# Computational notebook: a minibinder against a LytTR-family response regulator

The target is a two component transcriptional regulator of the LytTR family from Propionibacteriales; the sequence may be one domain of it.

Target sequence: MIRALIVDDEPPARARLERMLGEHPDVEVVAAVGDVPAAMRRLAQDRPDTVFLDVRLPGDDGFTLLELLGRSDRPAVVCTTAYADHAVRAFDERAVDYLLKPFSRERLAEALARVREHHRPVRPAGPAPARRIPVPGPTGIGFVDVRRVESVRAERNYVRVHTDDRRVLLRATLREMEDRLPGQEFVRVNRSVIVRIDRVVELQPLPHGEVALRLASGDQVVSGRSHAAVVRAALGL

Starting binder, 73 residues: SYNFPYINSKKDLNAWLEAKDMVKAGIFPVFISDEEFDALSDEELLEKADKDFEAQKKMIKDFLGLTDEEFDN

Here is the predicted structure of the unmutated complex.
């Protein structure tokens, strides 16, 4: 099911596109809105898979929303416009397709085919696994890709995220991090530590069913008996 | 001083949406140096975390144009 948001300041245009999308049984229009503030609220609430965006919104806001959505894989953006020169400006790989109004059912079907090919994972019933870890930034919020995370370690009532080039402090529990990190990429090795599987460079068996793990950074972590079997399985041993 | 790689949150709506999801789950960065973390008591750290939480919640609501009710949904 593709969940679509329509952003167009003209009610007849919204209604027409909603009807045309309604002819596609794998598409659900979750909202049709007339301005960027409303679009941002629905993006936050409905988390659509695709946005049909009229770049010619009042106050240049259509291009602003396109810039805010950036080159992200989600949502997939299909631009609409009455002007061919707006199509040229909006290209630059920010949009999956560009529809010149008025567009036919066939042209819309082609755009939807590109949305389907662009493909976002089916939204799970619970939260999606994190692809990024929040960090301090100049505006108060930043992110680091989980592929740059080597380990997550409990410290007092916080966790420290060890990345390629720094260590950052998050208010979180290790269980919360374990639940959100990609389970195929990370393994909990003891009560205090989660490691990224591909950052383990050596495993050394220890007495009493324990194992010592050496990480790419040079750090060493001991997995106790209760976790050692899961750790070996995660490493393909 | 901290030198963190950043996503430009001013131009990255998906980063703000991720931040909303994480903050609602109680997962958020704490803006503290390693030296301060080592020096502060558990009570002082809790106070800082509470302030950081409220500040980030406010920033996310302001950027997304959400009311308190809409933020919680």
């Amino acid at each position: 099911m593709i969940r679509a948001l329509i952003v167009d300041d003209e009610p007849p245009a919204r209604a027409r596109l909603e009807r045309m999308l309604g002819e596609h049984p794998d598409v659900e229009v979750v909202a049709a809105v007339g301005d960027v503030p409303a679009a941002m609220r629905r993006l936050a609430q409905d988390r659509p898979d695709t946005v049909f965006l009229d770049v010619r919104l009042p106050g240049d806001d259509g291009f602003t929303l396109l810039e805010l959505l950036g080159r992200s894989d989600r949502p997939a953006v299909v631009c609409t416009t009455a002007y061919a020169d707006h199509a040229v400006r909006a290209f630059d790989e920010r949009a999956v397709d560009y529809l010149l109004k008025p567009f036919s059912r066939e042209r819309l079907a082609e755009a939807l085919a590109r949305v389907r090919e662009h493909h976002r994972p089916v939204r799970p019933a619970g939260p999606a696994p994190a692809r990024r870890i929040p960090v301090p930034g100049p505006t108060g919020i930043g992110f680091v890709d989980v592929r740059r995370v080597e380990s997550v370690r409990a410290e007092r009532n916080y966790v420290r995220v060890h990345t390629d080039d720094r260590r950052v402090l998050l208010r979180a529990t290790l269980r919360e991090m374990e639940d959100r990190l990609p389970g195929q990429e990370f393994v909990r090795v003891n009560r205090s530590v989660i490691v990224r599987i591909d950052r383990v460079v050596e495993l050394q068996p220890l007495p009493h069913g324990e194992v010592a793990l050496r990480l790419a950074s040079g750090d060493q972590v001991v997995s106790g008996r209760s976790h050692a079997a899961v750790v070996r399985a995660a490493l393909g041993l | 001083s901290y030198n963190f790689p950043y996503i430009n949150s001013k131009k990255d709506l998906n980063a703000w949406l991720e931040a909303k999801d994480m903050v609602k789950a109680g997962i958020f960065p704490v803006f503290i140096s390693d030296e301060e973390f080592d020096a502060l008591s558990d009570e002082e750290l809790l106070e800082k975390a509470d302030k950081d939480f409220e500040a980030q919640k406010k920033m996310i609501k302001d950027f997304l144009g959400l009311t308190d009710e809409e933020f919680d949904n």

Every structure and every effect on binding below is computed, a call made from how a model scored the predicted interface, and none was measured.

## Leu40 to Met

With the mutation Leu40 to Met, the binder was expected to bind about as tightly as the incumbent, here the starting design, which stayed in place. Leu40 sat in the loop between the binder's second and third helices, where its backbone hydrogen-bonded to the target's Arg156. Met40 kept that bond. Since the backbone made the contact, exchanging one greasy side chain for another probably mattered little. Elsewhere, binder Val30 lost its packing on target Leu169.

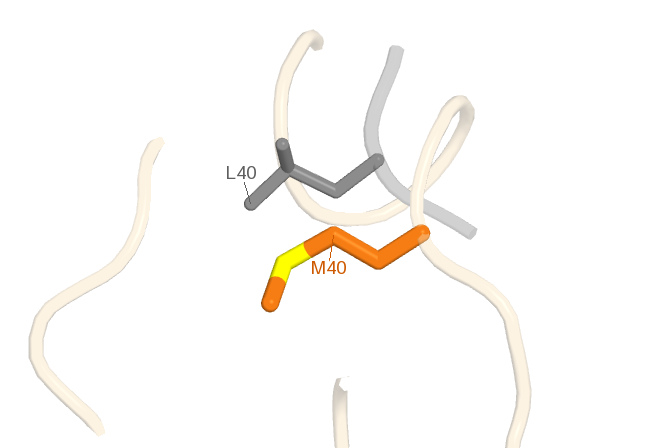
Leu40 to Met, with the old side chain gray and the new one orange; no target residue, which would be blue, is close enough to be drawn. Throughout, dashed lines are the polar contacts of just the one model drawn; some don't hold up in repeat predictions, and the text doesn't count them.

## Asp21 to Val

Log: mut=Asp21 to Val vs ref=the incumbent -> far worse, as predicted affinity. The starting design was retained. Asp21, on the binder's first helix, formed a salt bridge with the target's Arg47. The model could not place the variant reliably, so no new contacts could be read. Valine carries no charge and could not have replaced that salt bridge, which is the likeliest reason for the large predicted loss.

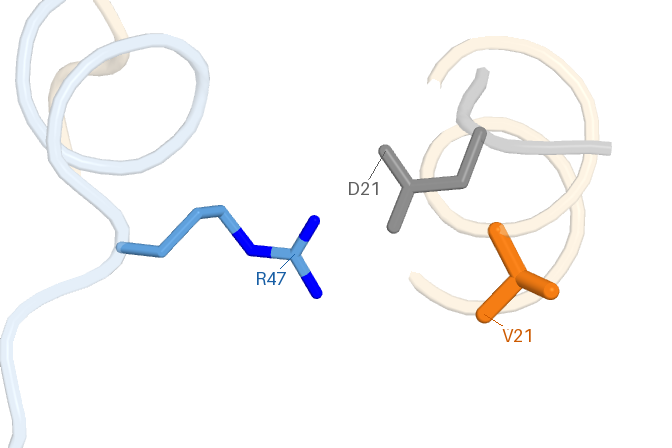
Asp21 to Val, with the variant laid onto the earlier design's pose and target Arg47 drawn.

## Leu17 to Ala with Gln56 to Arg

Taken alone, the variant carrying Leu17 to Ala and Gln56 to Arg may well bind the target less tightly than the incumbent, by this prediction. It was not carried forward. Leu17, on the first helix, had packed against target Leu43 and Ala44; Ala17 held no lasting contact. Gln56, on the third helix, had only grazed target Ile141, and Arg56 found no stable partner either. The binder also shifted, and Glu18 lost its salt bridge with target Arg132. The smaller Ala17 probably filled less of the greasy patch, but the two mutations were not separated.

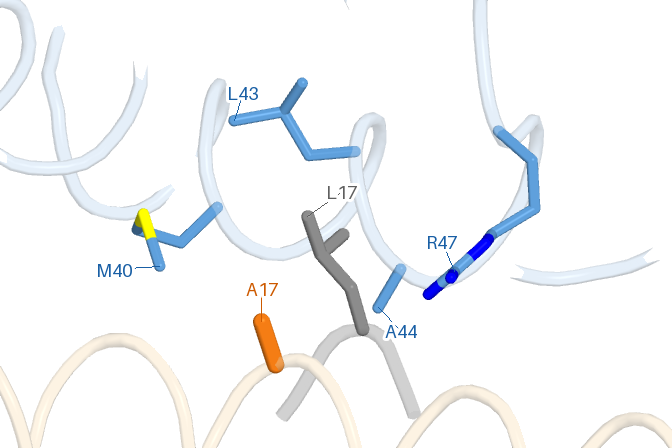
Leu17 to Ala, with target Met40, Leu43, Ala44 and Arg47 drawn.

## Ala15 to Met with Ala49 to Trp

Predicted affinity for the target after Ala15 to Met and Ala49 to Trp: greatly reduced. The incumbent stood. Ala15, on the first helix, had packed on target Phe143, and Ala49, on the third, on target Tyr158. The variant's placement was too uncertain to read either new contact. Both replacements were much bulkier than alanine, so crowding is a plausible cause, though the pair cannot show which position suffered.

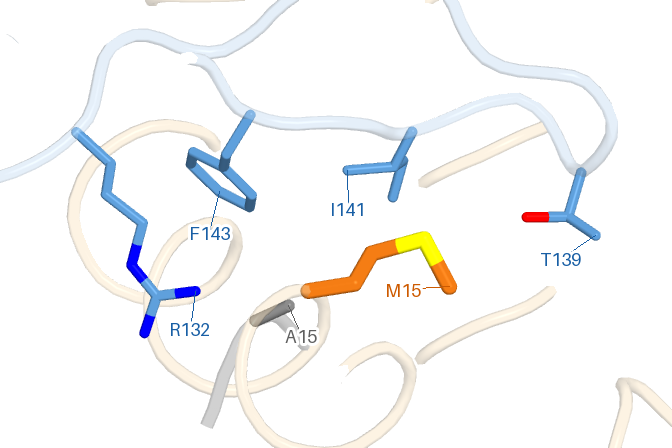
Ala15 to Met, with the variant laid onto the earlier design's pose and target Arg132, Thr139, Ile141 and Phe143 drawn.

## Ala25 to Asp

With the mutation Ala25 to Asp, the binder was expected to bind less tightly than the incumbent, which was kept. Ala25, near the end of the first helix, had lightly touched target Glu176 and Arg180. Asp25 gained a salt bridge with Arg180, but the binder moved on the target. The new contact would by itself suggest a gain, so the contacts do not explain the predicted loss.

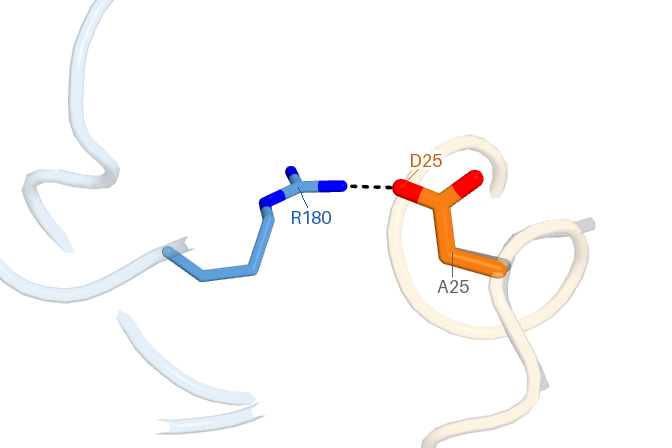
Ala25 to Asp, with target Arg180 drawn.

## Ile7 to Gln with Glu18 to Leu

Log: mut=Ile7 to Gln + Glu18 to Leu vs ref=the incumbent -> far worse, as predicted affinity. Neither mutation was kept. Ile7, in the loop before the first helix, had packed on target Phe143. Glu18, on that helix, had packed there too and paired with target Arg132. Gln7 and Leu18 both lacked lasting contacts, and the binder shifted. Losing a greasy contact and a charge pair together fits the large predicted drop, without dividing the blame.

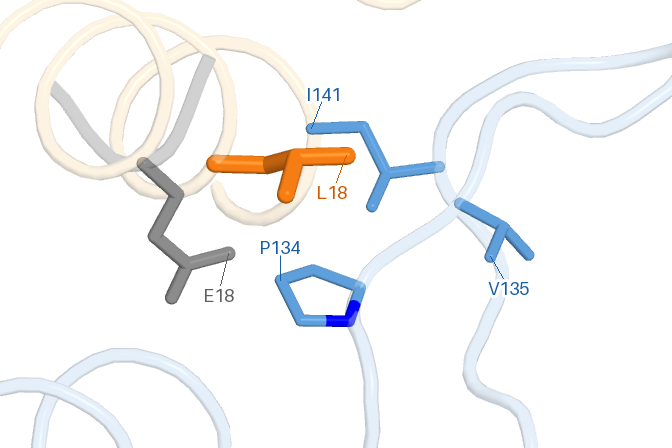
Glu18 to Leu, with the old binder laid onto the new pose and target Pro134, Val135 and Ile141 drawn.

## Phe37 to Gln with Leu64 to Glu

Taken alone, the variant with Phe37 to Gln and Leu64 to Glu may well bind the target far less tightly than the incumbent, by this prediction. The starting design remained. Phe37, on the second helix, had packed on target Glu155, Arg156 and Leu169, while its backbone hydrogen-bonded to Arg156. Leu64, late in the third helix, had lightly touched Met40, Arg41 and Ala44. The variant had no dependable placement. Both mutations put polar groups where greasy ones had been, a probable handicap, but their effects were not isolated.

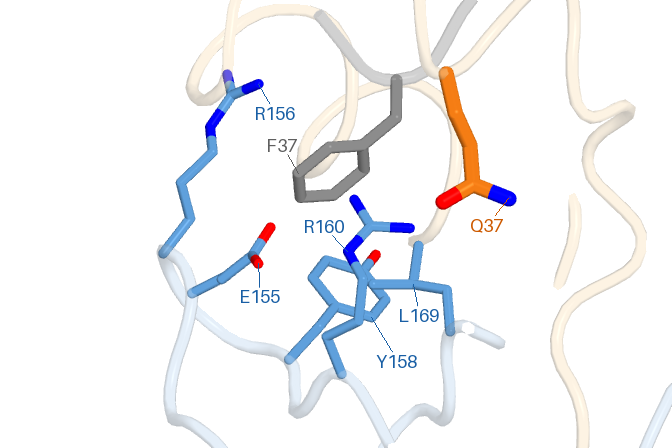
Phe37 to Gln, with the variant laid onto the earlier design's pose and target Glu155, Arg156, Tyr158, Arg160 and Leu169 drawn.

## Lys20 to Tyr

Predicted affinity for the target after Lys20 to Tyr: improved. The variant became the incumbent, so Tyr20 was carried forward. Both the old lysine and the new tyrosine, on the first helix, packed on target Ala44. The aromatic ring may simply have suited this small greasy residue better than a charged chain. Binder Met59 also gained packing on target Ile141, and Glu70 on Gln45.

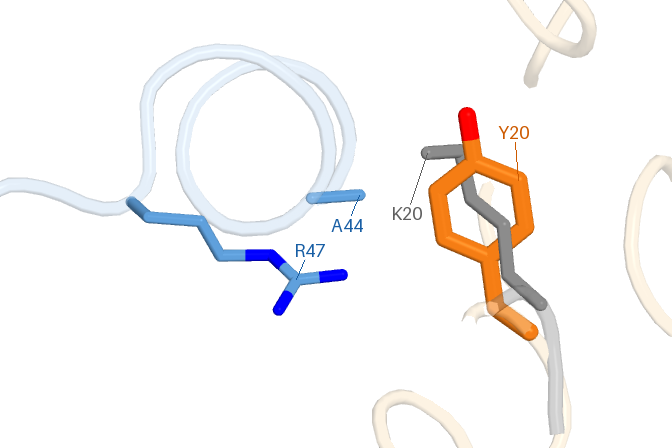
Lys20 to Tyr, with target Ala44 and Arg47 drawn.

## Val30 to Thr

With the mutation Val30 to Thr, the binder was expected to bind far less tightly than the incumbent, which kept Val30. This residue, in the loop between the first two helices, packed on target Tyr158 and Leu169 and paired with Leu169 backbone to backbone. The variant could not be placed with confidence. Threonine is close to valine in size but more polar, so a hydroxyl in a greasy spot is the likely problem.

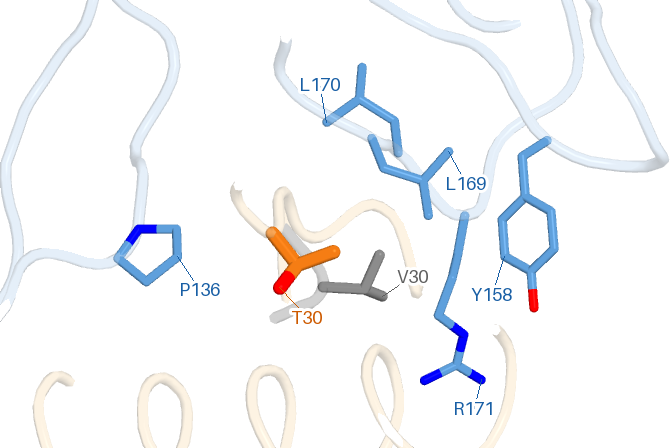
Val30 to Thr, with target Pro136, Tyr158, Leu169, Leu170 and Arg171 drawn.

## Tyr2 to His with Glu18 to Phe

Log: mut=Tyr2 to His + Glu18 to Phe vs ref=the incumbent -> equivalent, as predicted affinity. The incumbent was unchanged. Residue 2, near the start of the chain, made no lasting contact as tyrosine or histidine. Glu18 had packed on and paired with target Arg132; Phe18 instead packed on Ala130, Arg132, Pro134 and Phe143. Wider packing may have offset the lost charge pair.

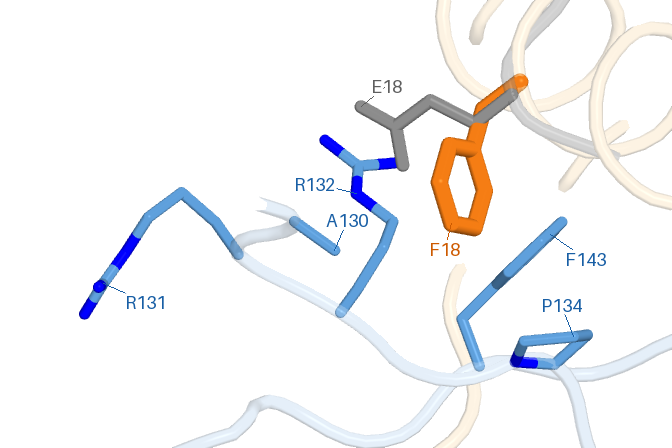
Glu18 to Phe, with target Ala130, Arg131, Arg132, Pro134 and Phe143 drawn.

## Pro5 to Asp with Leu64 to Phe

Taken alone, the variant with Pro5 to Asp and Leu64 to Phe may well bind the target more tightly than the incumbent, by this prediction. It took over as incumbent, with both mutations. Asp5, in the opening loop, only grazed target Thr139, where Pro5 had made no lasting contact. On the third helix, Leu64's light touches gave way to firmer packing by Phe64 on Met40 and Ala44. The larger aromatic side chain probably helped, though the pair was not split. Binder Lys11 gained packing on target Glu67, while Ile7 lost Phe143.

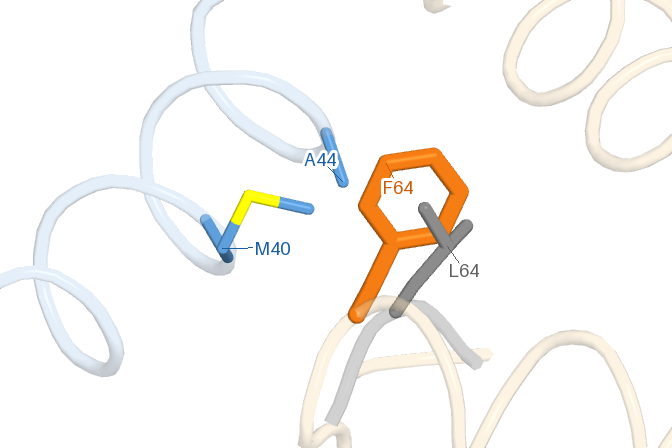
Leu64 to Phe, with target Met40 and Ala44 drawn.

## Tyr6 to Phe with Leu46 to Glu

Predicted affinity for the target after Tyr6 to Phe and Leu46 to Glu: about unchanged. The incumbent held. Tyr6, in the opening loop, had packed on target Thr139, a contact Phe6 did not keep. Leu46, on the third helix, had grazed Tyr158; Glu46 hydrogen-bonded to Tyr158 and formed a salt bridge with Arg171. The gains at one site may have balanced the loss at the other.

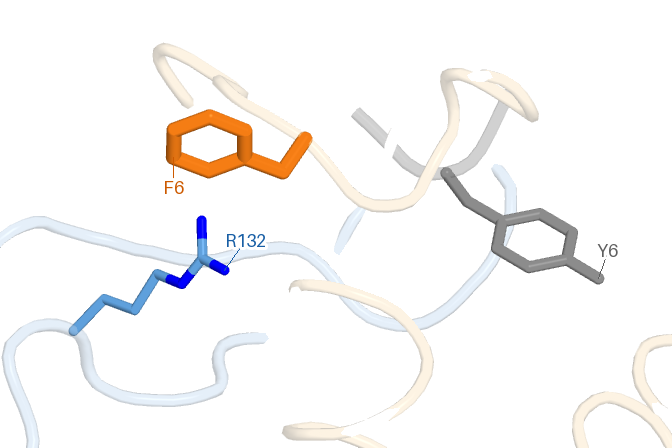
Tyr6 to Phe, with the old binder laid onto the new pose and target Arg132 drawn.

## Tyr2 to Trp with Tyr20 to Glu

With the mutations Tyr2 to Trp and Tyr20 to Glu, the binder was expected to bind far less tightly than the incumbent, which was retained. Tyr2 had by then packed along target Val135 to Pro138, with a side-chain hydrogen bond to the backbone of Pro136; Trp2 kept only Gly137. Glu20 lost Tyr20's packing on Ala44. The binder shifted, and Leu13 came away from Leu68. An acid suits a greasy neighbor like Ala44 poorly, but the two mutations' shares are unknown.

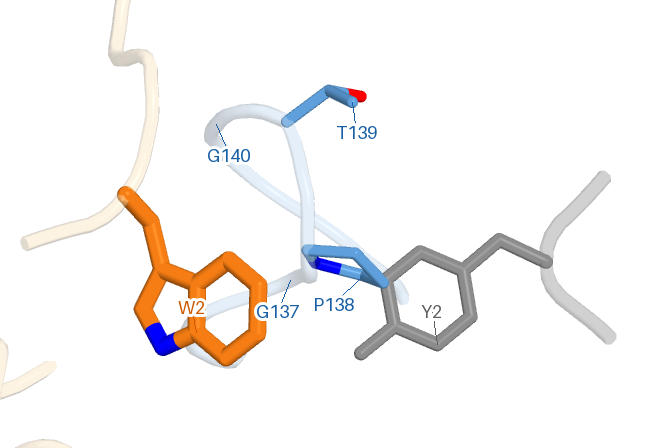
Tyr2 to Trp, with the old binder laid onto the new pose and target Gly137, Pro138, Thr139 and Gly140 drawn.

## Asp5 to Pro with Phe37 to Ile

Log: mut=Asp5 to Pro + Phe37 to Ile vs ref=the incumbent -> far worse, as predicted affinity. Asp5 and Phe37 stayed. Pro5 lost the light touch on target Thr139. Ile37 gave up all of Phe37's contacts with Glu155, Arg156 and Leu169, and merely brushed Arg167. The binder shifted, and Asp34 lost its salt bridge with Arg160. Isoleucine's smaller, non-aromatic side chain may have filled the site poorly, though Pro5 could have contributed.

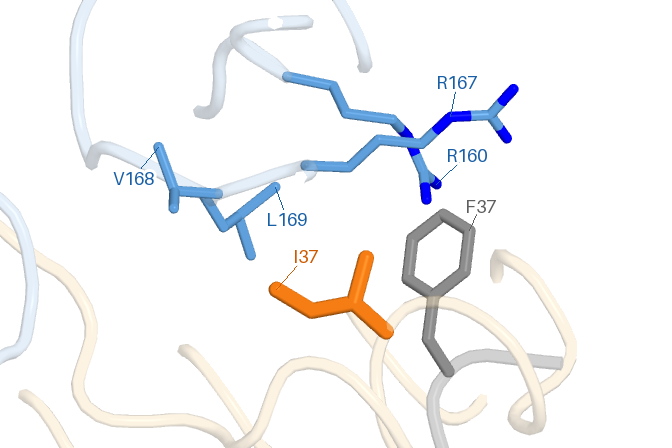
Phe37 to Ile, with the old binder laid onto the new pose and target Arg160, Arg167, Val168 and Leu169 drawn.

## Phe4 to Lys with Tyr6 to Phe

Taken alone, the variant with Phe4 to Lys and Tyr6 to Phe may well bind the target more tightly than the incumbent, by this prediction. It became the incumbent, with both mutations. In the opening loop, Phe4 had packed on target Ile141, and Lys4 made no lasting contact. Residue 6 moved from Thr139 to packing on Gly140 and Ile141. Phe6, lacking tyrosine's hydroxyl, plausibly suited that greasy surface, but the gain belongs to the pair.

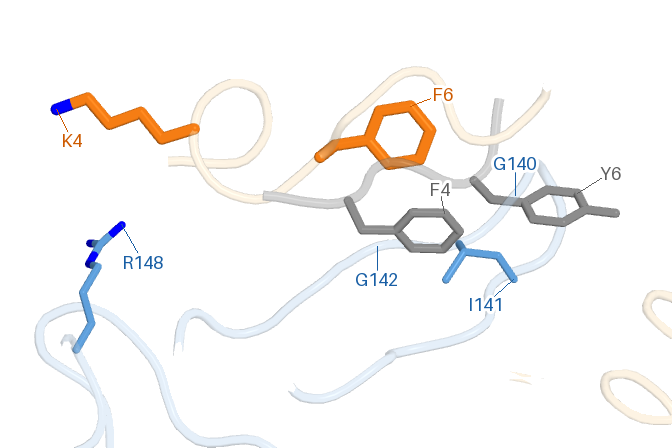
Phe4 to Lys and Tyr6 to Phe, with the old binder laid onto the new pose and target Gly140, Ile141, Gly142 and Arg148 drawn.

## Phe37 to Leu

Predicted affinity for the target after Phe37 to Leu: reduced. Phe37 was kept. Leu37 preserved the backbone hydrogen bond to target Arg156 and the packing on Leu169, but lost the packing on Glu155, Arg156 and Tyr158. The smaller side chain, without an aromatic ring, probably covered less of the site.

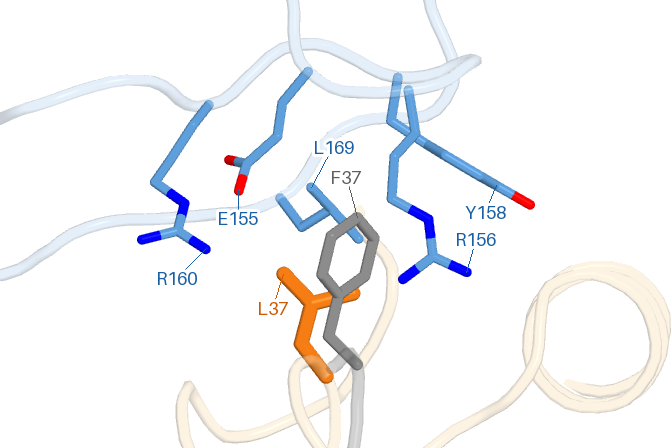
Phe37 to Leu, with target Glu155, Arg156, Tyr158, Arg160 and Leu169 drawn.

## Glu18 to Asp with Ala49 to Ser

With the mutations Glu18 to Asp and Ala49 to Ser, the binder was expected to bind less tightly than the incumbent, which was left unchanged. Asp18 only brushed target Arg131 and Arg132, losing Glu18's salt bridge with Arg132. Ser49 kept the packing on Tyr158 and added hydrogen bonds to Tyr158 and Arg171. Aspartate's shorter side chain may have reached the arginine less well, but the pair was not separated.

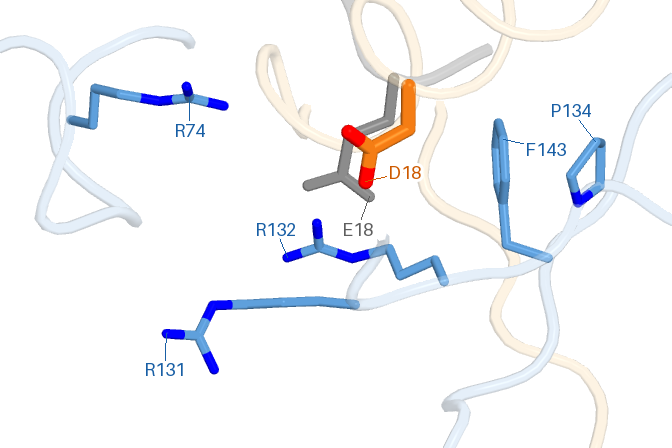
Glu18 to Asp, with target Arg74, Arg131, Arg132, Pro134 and Phe143 drawn.

## The overall best design

The best design was the variant that brought in Lys4 and Phe6, on top of Asp5, Tyr20 and Phe64. It was predicted to bind far more tightly than the starting design.

Final binder: SYNKDFINSKKDLNAWLEAYDMVKAGIFPVFISDEEFDALSDEELLEKADKDFEAQKKMIKDFFGLTDEEFDN

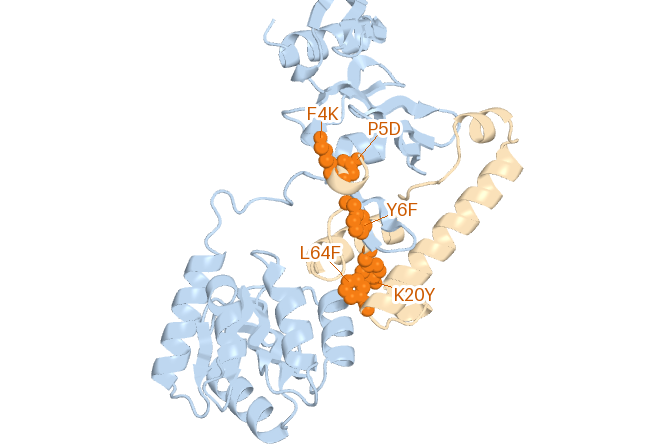
The whole final complex, target pale blue and binder pale orange, with the side chains that differ from the start as orange spheres.

## What this target wants from a binder

The predictions favor a large aromatic side chain at binder position 37, against target Glu155, Arg156, Tyr158 and Leu169. Leucine alone was predicted to weaken binding; isoleucine and glutamine fared far worse, but in company. Position 30 favors valine beside Tyr158 and Leu169, and threonine is best avoided.

Along the first helix, an acid at 21 suits target Arg47. Glutamate at 18 pairs with Arg132, although phenylalanine was tolerated alongside a change at position 2. Tyrosine is favored at 20, beside Ala44. Leucine at 17 appears useful, with doubt because its replacement was tested in a pair. Alanine at 25 is safer than aspartate, even though the acid found a salt bridge.

Phenylalanine at 64, near Met40 and Ala44, and at 6, near Gly140 and Ile141, came with predicted gains, but each arrived with a partner, and Phe6 brought none in an earlier pairing. Large side chains at 15 and 49 are a risk, again known only from a pair. Position 40 seems forgiving between leucine and methionine, as its contact comes from the backbone.